Design review of a minibinder against bacterial pseudouridine synthase

The target is a bacterial pseudouridine synthase.

Target sequence: MALILFNKPYGVLCQFSDERTGPPRPTLAAYIDRPGFYPAGRLDLDSEGLLLLTDDGRLQARIADPRFKMPKTYLVQVEGDPDEAALAALRHGVRLKDGPTLPAQVERIEAPALWPRDPPVRFRKSVPDRWLRLTIREGRNRQVRRMTAAIGHPTLRLVRWRIGDWTLDGIPQGQWRDA

Starting binder: QTAEEAIEEIREMIERLIESGNFSFAALEELLDYALEYLGLSEDAVDELEDYAYEKAEERGLI

All structures here, and all verdicts on whether a mutation strengthens, weakens or maintains binding, come from computation rather than measurement.

Step 1. D44E lengthens an acidic side chain in binder helix 3 that rests against target R20 and forms a salt bridge with target R25. Predicted affinity is much lower, and the starting design remains the baseline. The variant has no reliable placement on the target. Since the charge is unchanged, the extra methylene may fit poorly in this setting.

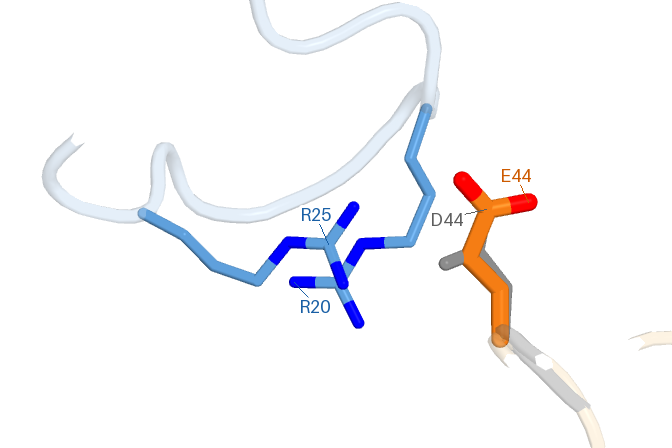
D44E overlaid on the earlier pose near target R20 and R25, with the old side chain gray, the new one orange and target residues blue. Only one of the repeated predictions is pictured each time, with dashes for its possible hydrogen bonds; some don't hold up in repeat predictions, and the text doesn't count them.

Step 2. A26F+L36S changes two helix 2 residues: A26 sits against target P154, and L36 against target N141. The pair is predicted to be very harmful and is dropped. No dependable complex emerges. The ring may crowd the proline, or serine may give up useful packing, but the two effects cannot be separated.

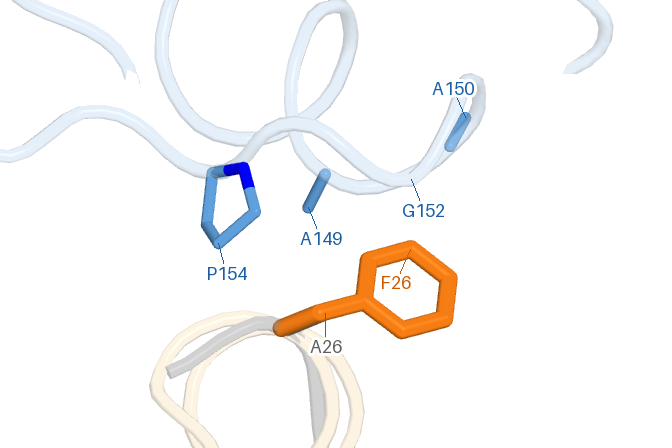
A26F overlaid on the earlier pose, beside target A149, A150, G152 and P154.

Step 3. E29Q+I63Y neutralizes E29 in helix 2, which pairs with target R142 and lies along R145, R146 and A149, and enlarges loop residue I63, which touches target R122 and F123. The variant falls far behind the baseline in the prediction. Its binding mode is uncertain; either the loss of charge or the bulk of tyrosine could be responsible.

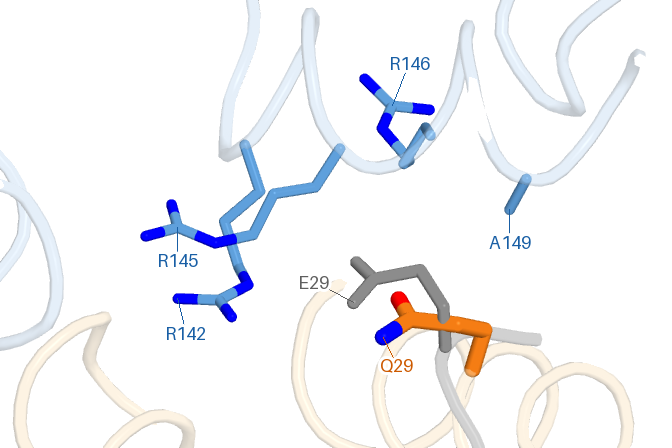
E29Q among target R142, R145, R146 and A149.

Step 4. E55D shortens a helix 3 residue with no lasting target contact. It is computed to be strongly unfavorable and is not kept. The model settles on no clear pose, and the contacts offer no explanation, though aspartate is generally a poorer helix former than glutamate.

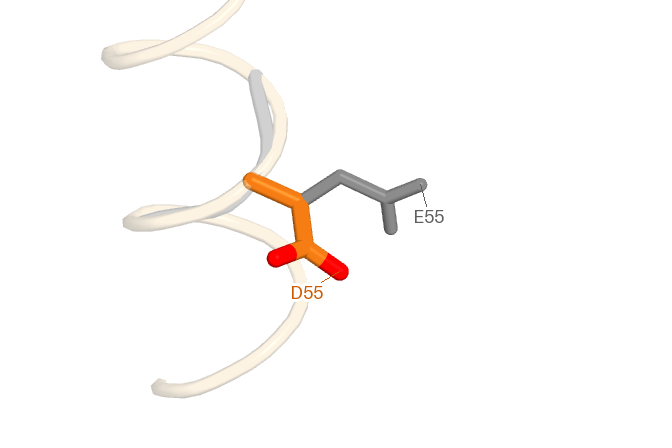
E55D overlaid on the earlier pose, with no target residue near enough to draw.

Step 5. E29D+L32I+L36F alters helix 2, where E29 bridges to target R142, L32 grazes that same arginine and L36 meets target N141. The combination badly underperforms in silico and is discarded. It cannot be placed with confidence. A shorter acid might struggle to reach the arginine, although both hydrophobic replacements also change the shape of this face.

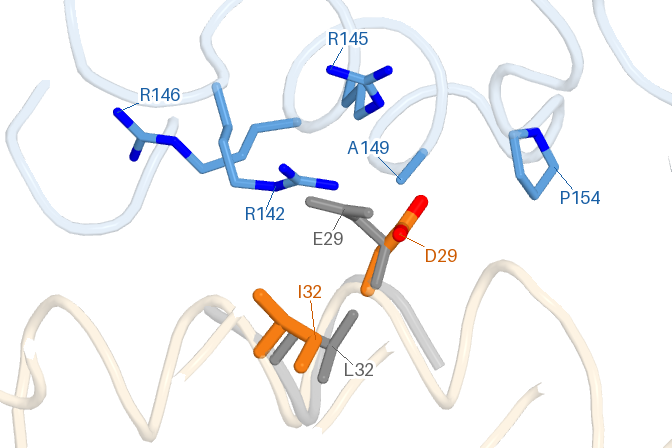
E29D and L32I near target R142, R145, R146, A149 and P154.

Step 6. S24T+Y38D+Y54E replaces a loop serine that brushes target R124, a helix 2 tyrosine without a steady partner, and a helix 3 tyrosine lying against target R122. Predicted affinity drops sharply, so the baseline stands. No trustworthy pose results. Losing the ring against the arginine is one plausible cause among the three changes.

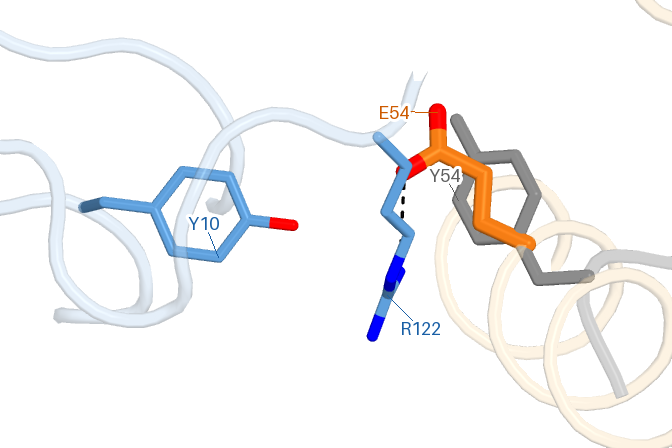
Y54E beside target Y10 and R122.

Step 7. Y38D+E43D+E48D puts an acid at the unengaged position 38 and shortens two helix 3 glutamates, paired with target R42 and R20 respectively. This comes out ahead in the prediction and becomes the baseline. D38 gains a salt bridge to target K97, while D43 and D48 keep the existing pairings. The added charge pair is a likely contributor, though it is not tested alone.

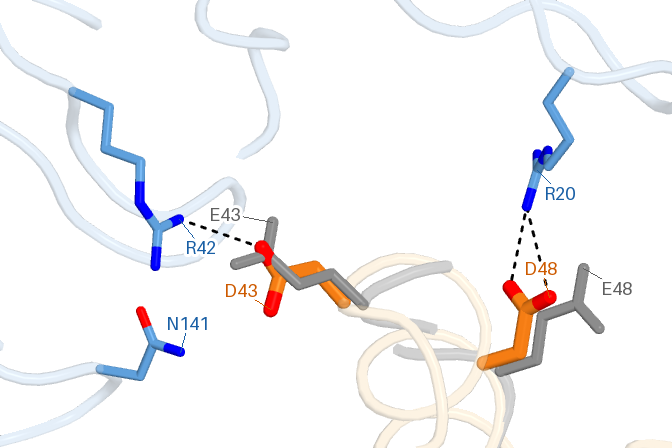
E43D and E48D with target R20, R42 and N141.

Step 8. D44E is applied to the new baseline, where D44 still leans on target R20 and pairs with R25. It is again predicted to be very harmful and is rejected. The bound arrangement is unresolved, suggesting that shortening the neighboring acids is not enough to accommodate glutamate.

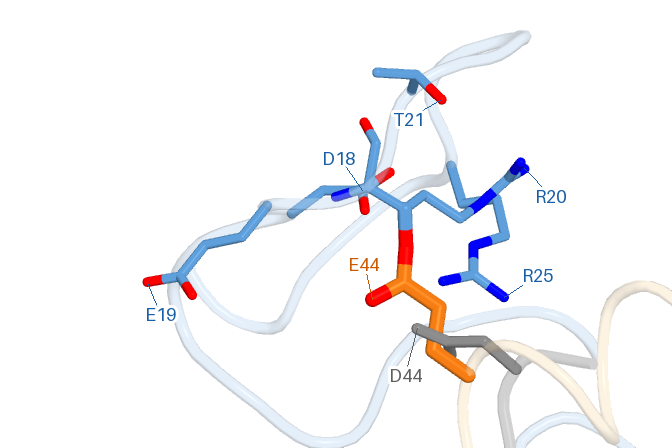
D44E near target D18, E19, R20, T21 and R25.

Step 9. E29I+L36M+V46I changes the acid paired with target R142, the leucine against target N141, and a helix 3 valine with no regular target contact. The result is computed to be far less favorable than the baseline. I29 touches target A149 and P154 but loses the salt bridge and the packing along target R145 and R146. M36 additionally reaches target R146, and I46 skims R142. Binder D33 and E37 now meet target K97, and binder D43 hydrogen bonds to target N141. These gains may not repay the removal of an acid from an arginine-rich patch.

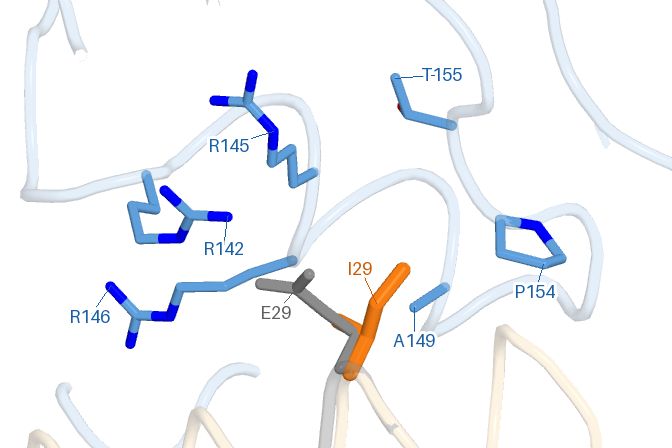
E29I among target R142, R145, R146, A149 and P154.

Step 10. E55D returns, at a helix 3 position that still lacks a steady partner. Predicted affinity is far lower, and E55 stays. D55 makes only glancing contact with target R122, while binder F25 loses its packing against target R124. A subtle shift of the helices could connect these changes, but the cause is unclear.

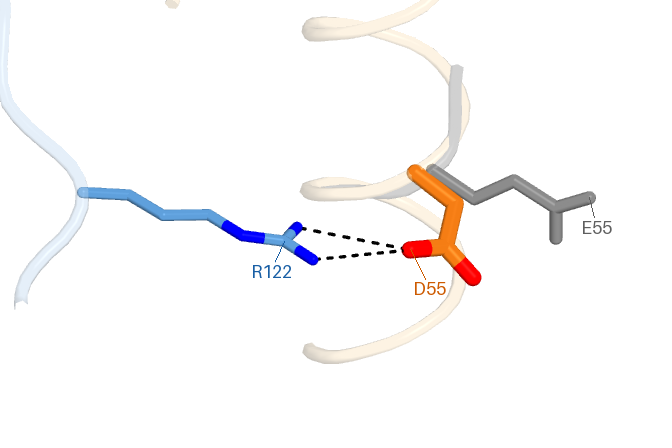
E55D near target R122.

Step 11. S24T+D44E+I63L makes conservative swaps at the serine grazing target R124, the aspartate beside target R20 and R25, and the isoleucine on target R122 and F123. The set underperforms the baseline by a wide margin in silico. No convincing pose is found. D44E alone does similar damage on this baseline, so little can be inferred about the other two.

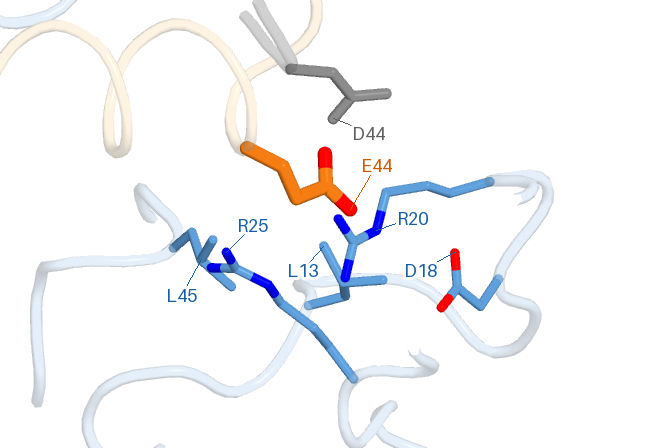
D44E with target L13, D18, R20, R25 and L45.

Step 12. A26K+L32R+E50V adds positive charges where A26 meets target P154 and L32 brushes target R142. It also removes a helix 3 acid that pairs with R142 but lies near target D46. The mutations are predicted to be highly harmful and are abandoned. The complex is poorly defined, plausibly because a more positive binder face is repelled by the target's arginines.

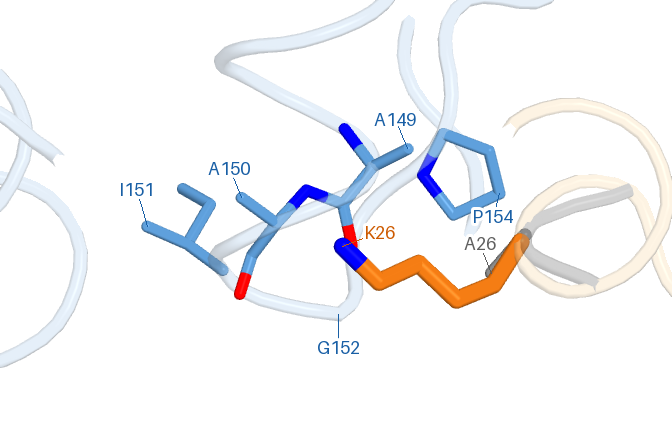
A26K overlaid on the earlier pose, near target A149, A150, I151, G152 and P154.

Step 13. D47F replaces a helix 3 aspartate that touches target L45 and sits close to the like charge of target D46. Predicted affinity is much higher, making this the baseline. F47 nestles against target Y10, G11, R25, L45 and D46, so the gain probably combines broader packing with relief of repulsion. Elsewhere, binder D33 pairs with target K97, L36 reaches target R142, and E37 is no longer near target D98. The improvement comes despite binder D48 and E50 losing their bridges to target R20 and R142, and binder D43 approaching target D44.

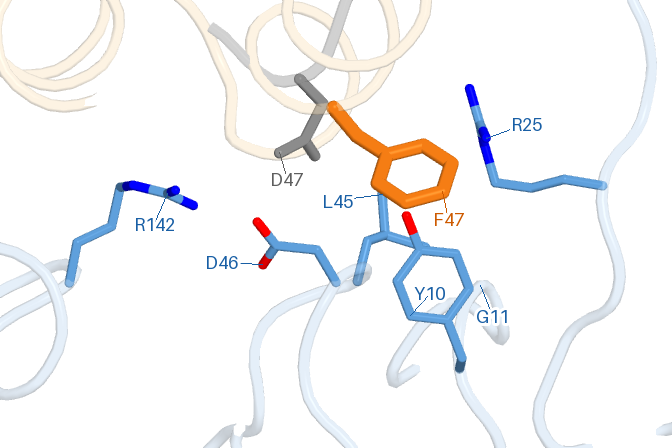
D47F among target Y10, G11, R25, L45, D46 and R142.

Step 14. E30L+D44E changes a helix 2 glutamate with no persistent target contact, along with the aspartate that now bridges to both target R20 and R25. The pair is predicted to be helpful and is carried forward. L30 finds no steady partner either. E44 lies against target L13, R20, R25 and L45, keeping only the R20 bridge, while binder F47 lets go of target R25. F47 may have created a setting that suits the longer acid, or L30 may help indirectly; neither mutation can take sole credit.

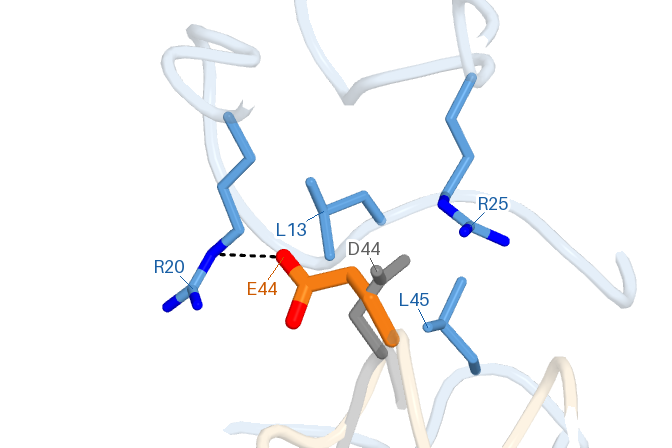
D44E beside target L13, R20, R25 and L45.

Step 15. I63V trims the binder's terminal residue, which rests on target R122, F123 and R124. It comes out behind in the prediction, so isoleucine is retained. Valine only skims those residues and target K125, suggesting that the extra carbon is needed for close packing.

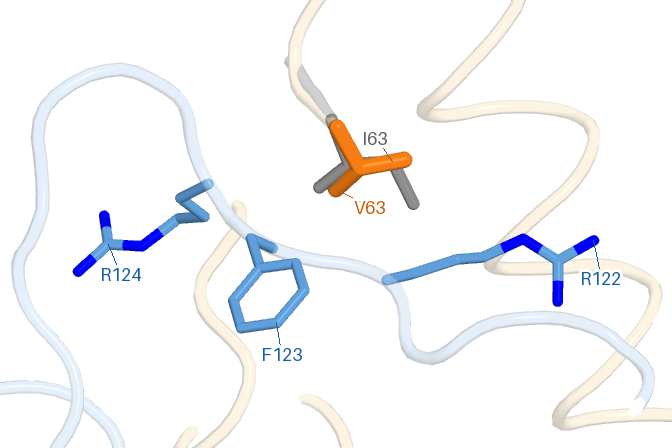
I63V next to target R122, F123 and R124.

Step 16. D38S+D51S removes the helix 2 acid paired with target K97 and a helix 3 acid without a stable contact. The change is predicted to be harmless but brings no clear gain, and the baseline is unchanged. S38 hydrogen bonds to the lysine, which may stand in for the salt bridge, while S51 remains unengaged.

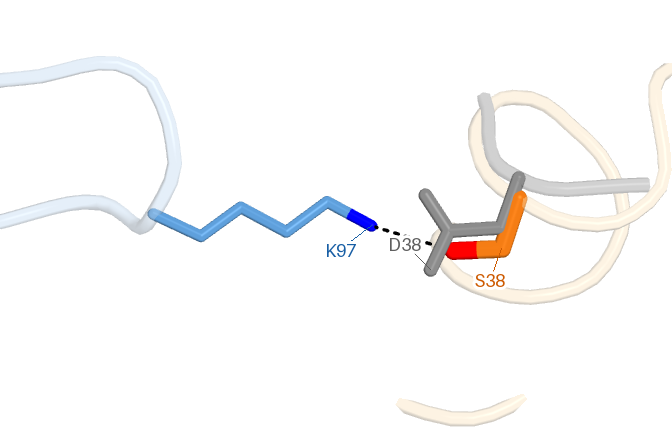
D38S beside target K97.

The best design is that of step 14, carrying E30L+Y38D+E43D+D44E+D47F+E48D. It far outperforms the start in silico, and its interface is modelled with confidence.

Final binder: QTAEEAIEEIREMIERLIESGNFSFAALELLLDYALEDLGLSDEAVFDLEDYAYEKAEERGLI

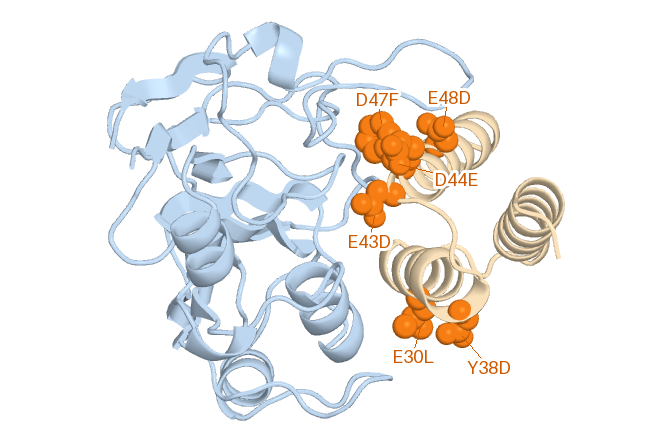
The final complex, with the target pale blue, the binder pale orange and side chains that differ from the start as orange spheres.

The predictions favor a binder that offers acids to this target's basic residues and hydrophobic side chains to its loops. In helix 2, E29 pairs with target R142, and D33 with target K97 and R146. Position 38 appears to accept either aspartate or serine as a partner for K97. In helix 3, D43, E44, D48 and E58 pair with target R42, R20, R25 and R122 respectively.

The clearest single gain is phenylalanine in place of an acid at binder position 47, facing target Y10, G11, L45 and D46. Binder F25, Y54 and I63 pack around the target loop spanning R122 to R124, the small A26 fits against target A149 and P154, and L36 covers target N141 and R142.

The predictions disfavor shortening binder I63 or E55, even though E55 has no steady target contact. Variants that replace E29, L36 or Y54, enlarge A26, or add positive charge to helix 2 also fare poorly, though that evidence comes only from combined mutations. Position 44 depends on context: glutamate is favored only in the design that also carries F47 and L30, so a mutation rejected earlier can merit another look once its surroundings change.